# Antibody side chains against a bacterial KTSC domain

The site on this bacterial KTSC domain-containing protein posed a problem of mixed chemistry. An antibody had to cover a helix, a stretch of β-sheet and a short nonpolar loop, where alanines offering little surface lay among larger hydrophobic residues and acidic groups that are costly to bury. Every structure and outcome described here was computed, and none was measured.

Target sequence: MPHVESSMMTAVCYDAALRELEITFATGRVYVYGDVPAEIYAALLAAPSKGEYFNAAIRDAFPTRRTR

Starting antibody Fv: VH: QVQLVQSGAEVKKPGSSVKVSCKASGYTLTNLYISWVRQAPGQGLEWIGGIVISSGKTNYNAKFQGRVTITVDKSTTTAYMELSSLRSEDTAVYFCARHERIGNVIAMAVWGQGTTVTVSS VL: DIQMTQSPSSLSASVGDRVTITCKASQSIFFLLAWYQQKPGKAPKFLIYAADNLDSGVPDRFSGSGSGTDFTLTISSLQPEDFATYFCQQDYENPFTFGQGTKLEIK

Predicted structure:
């Protein structure tokens, strides 16, 4: 199981074939972001604060659906 | 467990077509992506393309431009790869592979047994 | 397309040896690299994802490392069942591409 050190999110998963980034938030909600380049995923995992990176680079930047 | 079972070996003449099937079994088929990969004798692996079973949306390697068609039959959970205008260099084992969630990525984790296609005159 | 180049193309080794196989990408793929094992007449078997994570059931004598363009697969103490061909694959973008393979033979 992937582990993400963040108070905001508990898991991430990237699908390169579909260019989809799935984020599980600490609330238990799960969102899928479409059209996400692989470098955005890599930067998220490398970020000192994943929550700050998400808010700056991912939130509202990509087509989004909630799956849970 | 998901299993992929492919159709049997084929011997074809140059200029003809081949259609290989890949039947998925195990779990309910939502968000299933199937890739096709081939391997010529003594050579490496080459990605041909893939399909989302639920929508039929396809991706193709440009190298196979105009010669490959990937389709799906949702009622039988079977993907098909058809390669036309066959040449001797298309002789290979053709694999289907299911993309699966593994940790923090989606990867080609489950493979069919392979289908040998031999193109000879 | 991203070219994946493996080294060496083949090597001979004895049971118990430590072996190292390298894989180089033609551009940065960050950590998005997979390793596969393939025995003759069989489909590839998934070993490692995201450069350094072992798939479930893969023995811990296998390890992966690297990021960017340079990656390594290591088998710390070779077992008889490890004689096979190994492939790297970039999992970064379509079209997915594989290294040419490294054949590991018993000495």
């Amino acid at each position: 199981m992937p582990h993400v050190e963040s108070s905001m999110m508990t898991a991430v998963c990237y699908d390169a074939a579909l260019r989809e980034l799935e984020i599980t938030f600490a609330t238990g909600r799960v969102y899928v972001y479409g059209d996400v380049p692989a470098e955005i995923y890599a930067a998220l995992l490398a970020a000192p604060s994943k929550g700050e990176y998400f808010n700056a680079a991912i939130r509202d930047a990509f087509p989004t659906r909630r799956t849970r | 467990q998901v299993q992929l079972v492919q159709s049997g070996a084929e011997v074809k003449k140059p200029g003809s077509s081949v259609k290989v099937s890949c039947k998925a079994s195990g779990y309910t088929l939502t968000n299933l992506y199937i890739s096709w990969v081939r391997q010529a004798p003594g050579q490496g692996l080459e990605w041909i393309g893939g399909i989302v079973i639920s929508s039929g949306k396809t991706n193709y390697n440009a190298k196979f431009q105009g010669r490959v068609t990937i389709t799906v039959d949702k009622s039988t959970t079977t993907a098909y790869m058809e390669l036309s205008s066959l040449r001797s260099e298309d002789t290979a084992v053709y694999f289907c592979a299911r993309h699966e969630r593994i940790g923090n990525v989606i990867a080609m984790a489950v493979w069919g047994q392979g289908t040998t296609v031999t193109v000879s005159s | 397309d991203i070219q994946m180049t493996q080294s060496p193309s083949s090597l001979s080794a004895s049971v118990g040896d430590r072996v190292t196989i390298t894989c180089k990408a033609s551009q940065s793929i960050f950590f998005l690299l997979a390793w596969y094992q393939q025995k003759p007449g069989k489909a590839p078997k998934f070993l490692i994802y995201a450069a350094d994570n072992l798939d479930s059931g893969v023995p811990d004598r296998f390890s992966g490392s690297g990021s960017g363009t340079d990656f390594t697969l290591t088998i710390s103490s070779l077992q008889p069942e490890d004689f096979a061909t190994y492939f790297c694959q970039q999992d970064y973008e379509n079209p997915f591409t594989f290294g040419q393979g490294t054949k590991l033979e018993i000495k």

HC and LC mark the antibody's heavy and light chains, and residues without a chain label belong to the target. Numbering is sequential along each chain and follows no antibody scheme. Each round began from the parent sequence, meaning the best design up to that point.

## Round 1: HC Gly103

The mutation put tryptophan in place of HC Gly103, a CDR-H3 residue that only grazed target Cys13. Predicted affinity fell, and the parent sequence was retained. The tryptophan could not be placed reliably, so its contacts offered no explanation. The loop may have lacked room for an indole ring or needed glycine's backbone freedom.

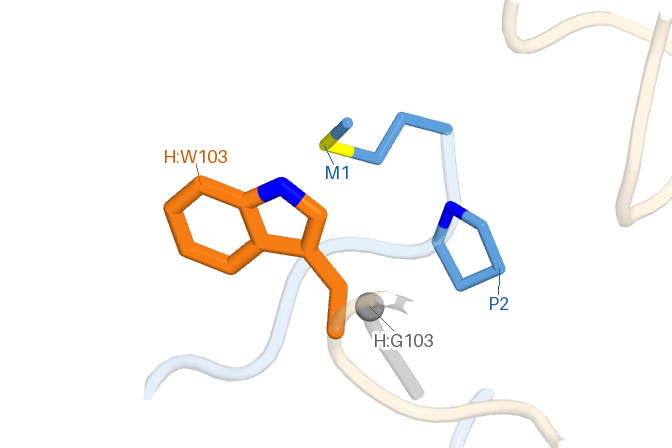
Tryptophan (orange) in place of HC Gly103 (gray), with target Met1 and Pro2 (blue). Each close-up shows one of several predicted models, with close polar atoms joined by dashes; a bond that most other predictions lack is treated as absent in the text.

## Round 2: LC Tyr92

In CDR-L3, valine was tried in place of LC Tyr92, which rested against Ala38 of the target helix. The modelled interaction became much stronger, and the mutation was carried forward. Valine met the same alanine, so no new partner explained the gain. A compact side chain probably fitted beside the helix more easily than a phenol ring.

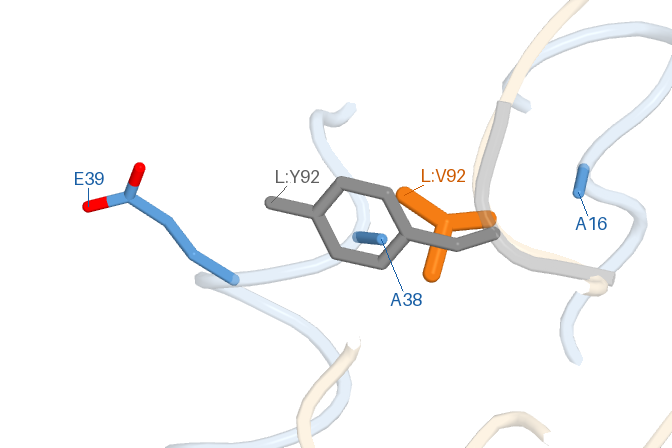
Valine in place of LC Tyr92, with target Ala16, Ala38 and Glu39.

## Round 3: HC Arg101

Alanine went in place of HC Arg101, a CDR-H3 residue that lay against target Cys13 and formed a salt bridge with Glu22. Predicted affinity fell sharply, so arginine stayed. Alanine kept only a marginal contact with Cys13, and the loss likely reflected both the missing charge pair and the reduced packing.

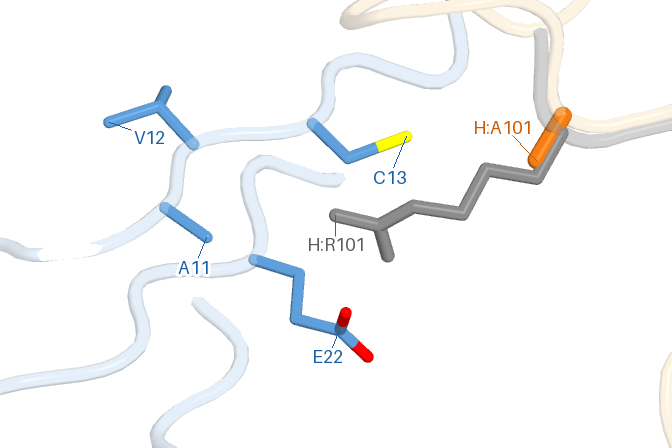
Alanine in place of HC Arg101, with target Ala11, Val12, Cys13 and Glu22.

## Round 4: HC Asn104

This round tested proline in place of HC Asn104 in CDR-H3. The asparagine touched target Val12, made backbone hydrogen bonds to Tyr14 and Tyr41, and formed a further hydrogen bond to Tyr41. Predicted affinity was essentially unchanged, and the parent sequence stood. Proline preserved both backbone bonds, lost the extra one and touched Pro2 instead of Val12. The main chain appeared to do most of the work here.

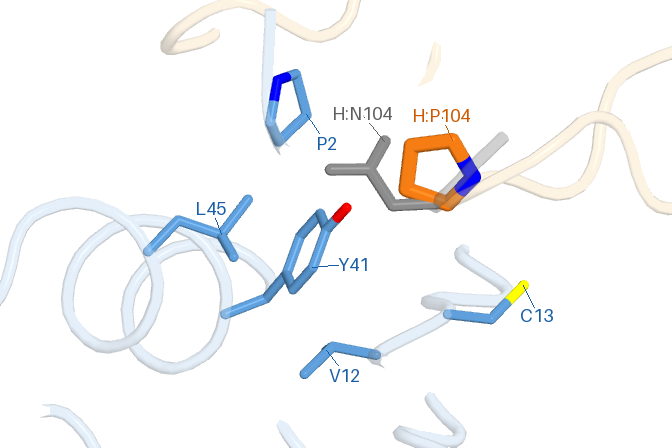
Proline in place of HC Asn104, with target Pro2, Val12, Cys13, Tyr41 and Leu45.

## Round 5: HC Arg101

Leucine was put in place of HC Arg101, the partner of target Cys13 and Glu22. The result was a far weaker modelled interaction, and the mutation was dropped. Leucine's position was uncertain, but an uncharged side chain cannot form a salt bridge. Together with the alanine result, this suggested that hydrophobic bulk could not replace arginine's reach and charge.

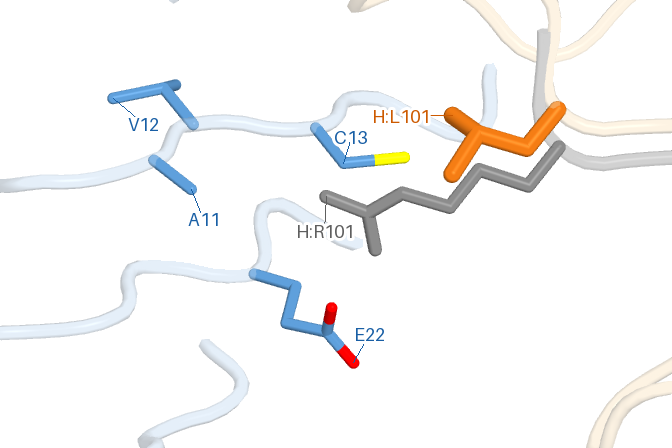
Leucine in place of HC Arg101, with target Ala11, Val12, Cys13 and Glu22.

## Round 6: LC Phe96

Isoleucine was tried in place of LC Phe96, whose ring extended from CDR-L3 onto Ala16 and Ala17 of the target loop. Predicted affinity fell steeply, and phenylalanine was kept. Isoleucine only brushed Ala17. Because alanines project so little, a broad ring was probably needed to reach both.

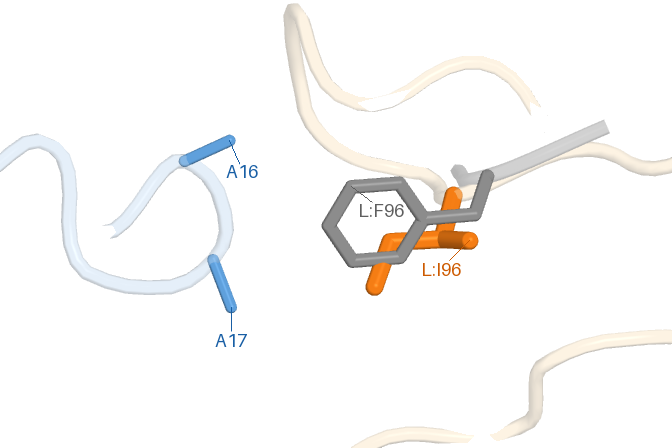
Isoleucine in place of LC Phe96, with target Ala16 and Ala17.

## Round 7: HC Asn59

In CDR-H2, leucine went in place of HC Asn59, which made faint contact with target Ala17. The modelled interaction weakened greatly, leaving the parent sequence as it was. Leucine did pack against Ala17, but LC Asn94 lost its hydrogen bond to that residue's backbone. The added packing may have come at the price of a polar arrangement where the two antibody chains met.

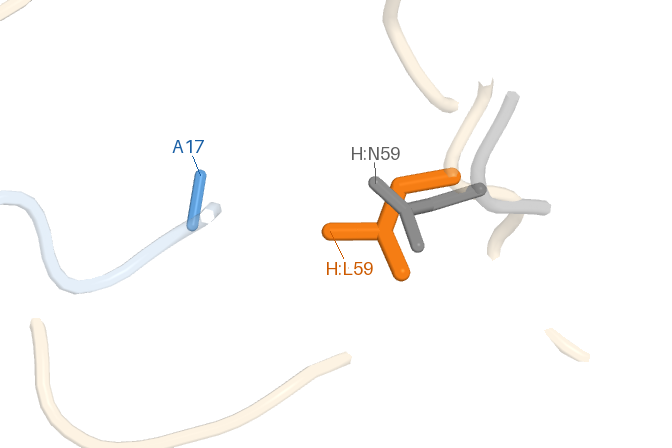
Leucine in place of HC Asn59, with target Ala17.

## Round 8: LC Phe30

The mutation set asparagine in place of LC Phe30, a CDR-L1 residue spanning Ala38, Glu39 and Ala42 on the target helix. A large fall in predicted affinity followed, and phenylalanine remained. Asparagine reached only Ala42, and was presumably too short and polar to cover a full helical turn.

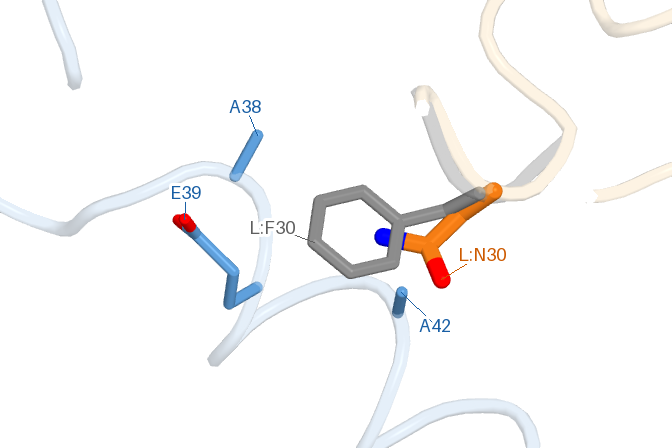
Asparagine in place of LC Phe30, with target Ala38, Glu39 and Ala42.

## Round 9: HC Ile106

Valine was tested in place of HC Ile106 in CDR-H3. The isoleucine contacted target Cys13 and Asp15 and shared a backbone hydrogen bond with Tyr14. Predicted affinity rose, and valine entered the parent sequence. It kept the hydrogen bond and the Asp15 contact while giving up Cys13. Lost packing did not explain a gain, though removing one carbon may have eased crowding against the strand.

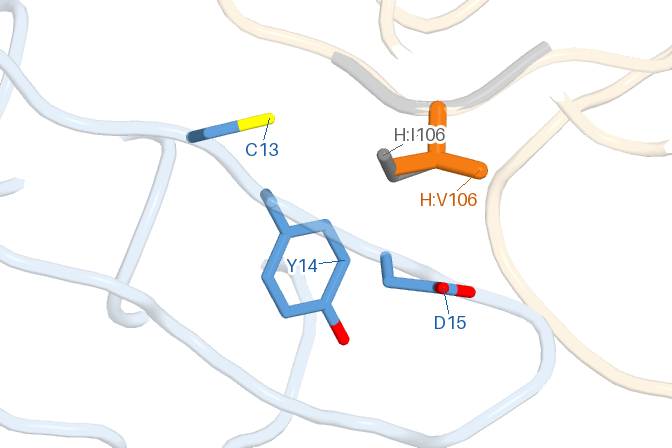
Valine in place of HC Ile106, with target Cys13, Tyr14 and Asp15.

## Round 10: LC Phe30 and LC Val92

Two mutations came together: arginine in place of LC Phe30 and leucine in place of LC Val92. The phenylalanine covered target Ala38, Glu39 and Ala42, while the valine at this stage lightly touched Tyr14, Ala16 and Ala38. The modelled interaction got much weaker, and neither mutation was kept. Neither new side chain had a dependable position, so there was no evidence that arginine paired with Glu39. Loss of the ring, crowding by leucine or both could have been responsible.

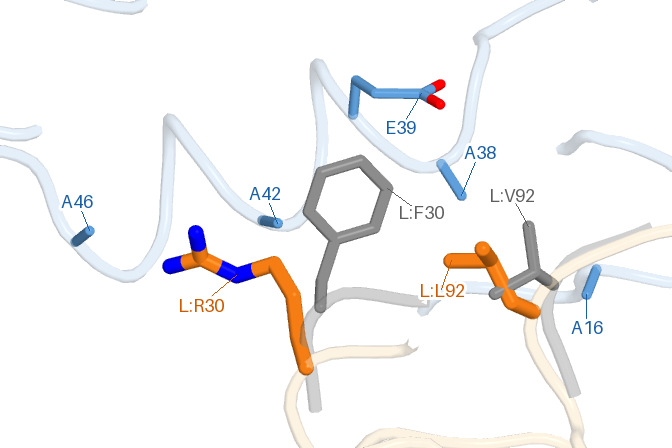
Arginine in place of LC Phe30 and leucine in place of LC Val92, with target Ala16, Ala38, Glu39, Ala42 and Ala46.

## Round 11: HC Tyr33 and HC Val106

Methionine in place of HC Tyr33 was combined with histidine in place of HC Val106. The CDR-H1 tyrosine lay over target Ala17 and Leu18, and the valine touched Asp15 and bonded to the Tyr14 backbone. Predicted affinity fell heavily, and the pair was discarded.

Histidine retained valine's contacts, whereas methionine held only Ala17. New contacts elsewhere did not compensate: HC Val52 met Leu18, LC Leu32 met Ala38, and HC Asn59 hydrogen-bonded to the Ala17 backbone. Reduced cover of the loop and extra bulk at the strand were both plausible causes, but could not be separated.

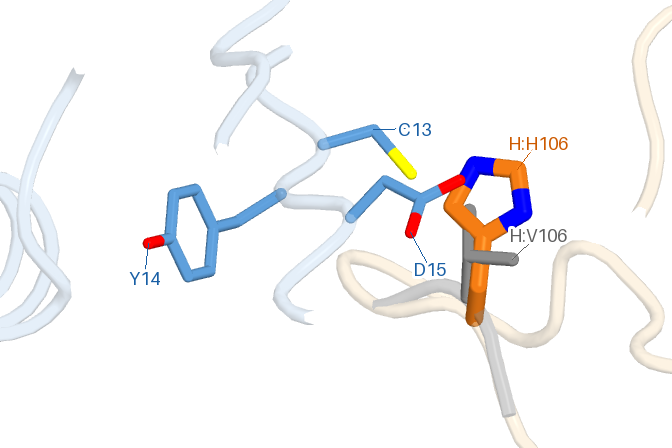
Histidine in place of HC Val106, with target Cys13, Tyr14 and Asp15.

## Round 12: LC Asp91 and LC Asn94

CDR-L3 received asparagine in place of LC Asp91 and leucine in place of LC Asn94. In the parent sequence, these residues just skimmed target Ala16 and Ala17, respectively. The modelled interaction got stronger, and both mutations were carried forward. Leucine packed against Ala17, while the new asparagine still only skimmed Ala16. Better nonpolar contact may have helped, as may removing a negative charge near an acidic site, but neither mutation was tested alone.

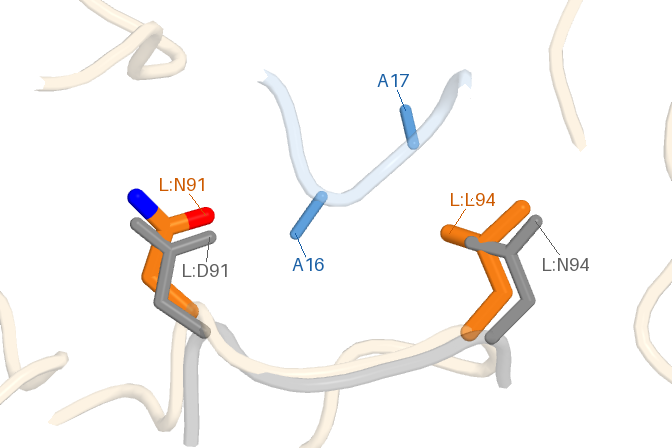
Leucine in place of LC Asn94 and asparagine in place of LC Asp91, with target Ala16 and Ala17.

## Round 13: HC Tyr33 and LC Tyr49

This round paired tryptophan in place of HC Tyr33, which covered target Ala17 and Leu18, with serine in place of LC Tyr49, a framework residue without lasting target contact. Predicted affinity fell, and both tyrosines stayed.

Tryptophan covered the same loop residues, and serine found no stable partner on the target. HC Asn104 gained contact with Val12 and a hydrogen bond to the Met1 backbone, and HC Val105 met Tyr41. These contacts did not explain the decline, which could have come from either mutation.

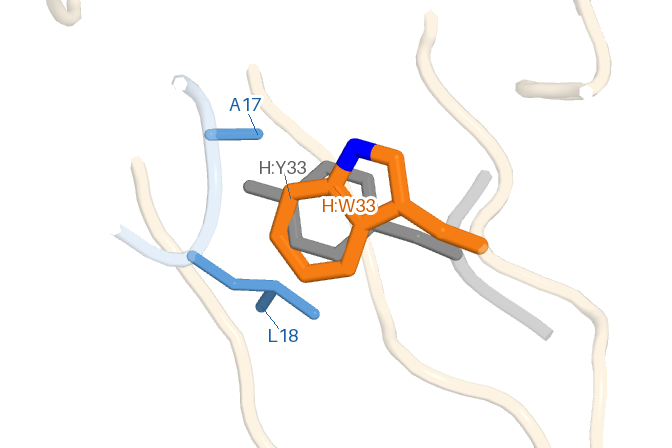
Tryptophan in place of HC Tyr33, with target Ala17 and Leu18.

## Round 14: LC Asp52

Alanine went in place of LC Asp52, a CDR-L2 residue with no persistent target contact. The modelled interaction held steady, and the mutation was not adopted. Alanine did not engage the target either, suggesting that this position was too peripheral for its charge to matter much.

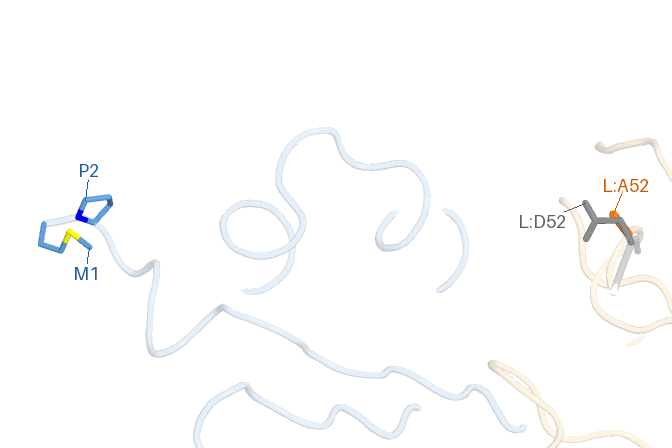
Alanine in place of LC Asp52, with target Met1 and Pro2.

## Round 15: LC Leu94

Tryptophan was tried in place of LC Leu94, which sat against target Ala17. Predicted affinity hardly moved, so leucine was retained. The indole made only glancing contact with Ala16 and Ala17. The position seemed to accept extra bulk without profiting from it.

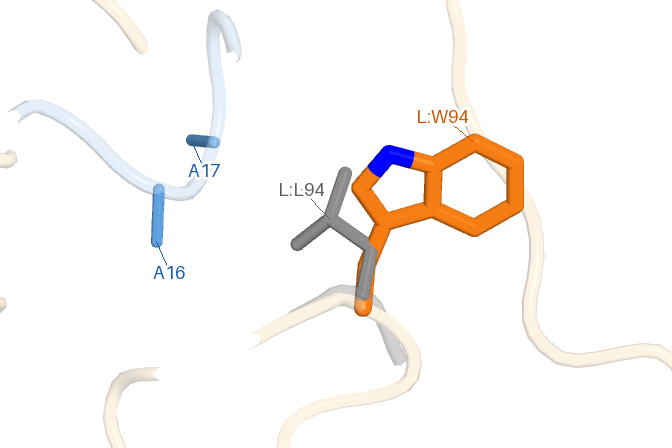
Tryptophan in place of LC Leu94, with target Ala16 and Ala17.

## Round 16: HC Asn104

Proline in place of HC Asn104 was tested again, now in the updated parent sequence. The asparagine still made backbone hydrogen bonds to target Tyr14 and Tyr41, plus its additional bond to Tyr41. The modelled interaction was about as strong as before, and asparagine stayed. Proline again kept both backbone bonds, supporting the inference that they mattered more than the side-chain amide.

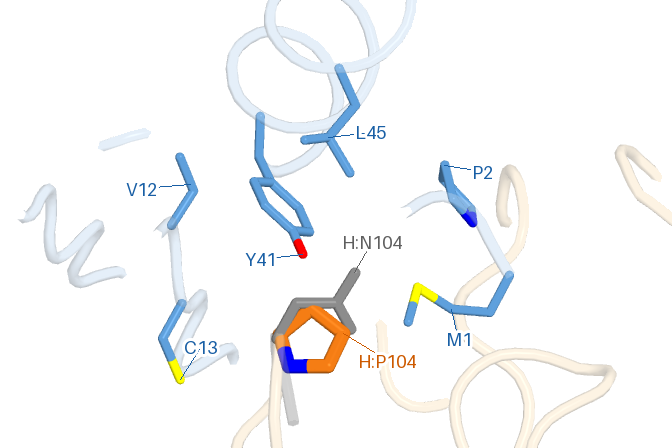
Proline in place of HC Asn104, with target Met1, Pro2, Val12, Cys13, Tyr41 and Leu45.

## The resulting design

The best design was the one from round 12, with a predicted affinity far above that of the starting antibody and a confidently modelled interface. It carried valine in place of HC Ile106, asparagine in place of LC Asp91, valine in place of LC Tyr92 and leucine in place of LC Asn94.

Final antibody Fv: VH: QVQLVQSGAEVKKPGSSVKVSCKASGYTLTNLYISWVRQAPGQGLEWIGGIVISSGKTNYNAKFQGRVTITVDKSTTTAYMELSSLRSEDTAVYFCARHERIGNVVAMAVWGQGTTVTVSS VL: DIQMTQSPSSLSASVGDRVTITCKASQSIFFLLAWYQQKPGKAPKFLIYAADNLDSGVPDRFSGSGSGTDFTLTISSLQPEDFATYFCQQNVELPFTFGQGTKLEIK

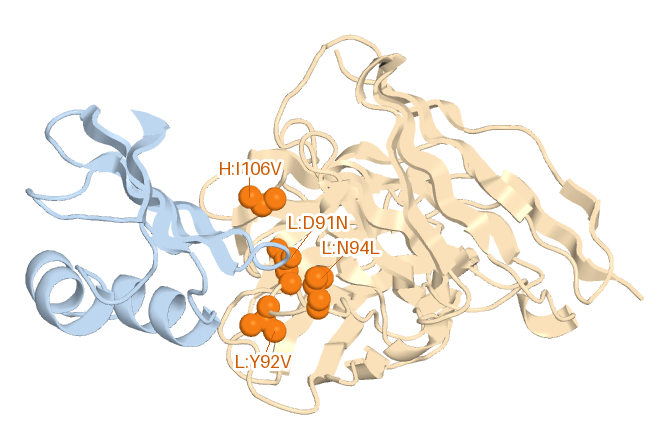
The whole final complex, with the target in pale blue, the antibody in pale orange and the side chains that differ from the start as orange spheres.

## What this target asked of a binder

Along the target strands, the predictions favored HC Arg101 for its salt bridge to Glu22, together with backbone hydrogen bonds from HC positions 104 and 106 to Tyr14. Asparagine and proline served about equally at HC position 104, while valine was preferred to isoleucine at HC position 106.

On the helix, they favored an aromatic ring at LC position 30 and compact valine at LC position 92. LC Phe31 and LC Leu32 added packing around Tyr41 but were never varied.

Around the loop from Ala16 to Leu18, the preferred cover came from the rings of LC Phe96 and HC Tyr33, although the tyrosine was changed only in paired mutations. Leucine or tryptophan suited LC position 94 alongside neutral LC Asn91.

The predictions argued against making HC Arg101 nonpolar, replacing LC Phe30 or LC Phe96 with smaller side chains, and putting tryptophan at HC Gly103 or leucine at HC Asn59. Added contacts alone were a poor guide, since several variants gained them while predicted affinity fell.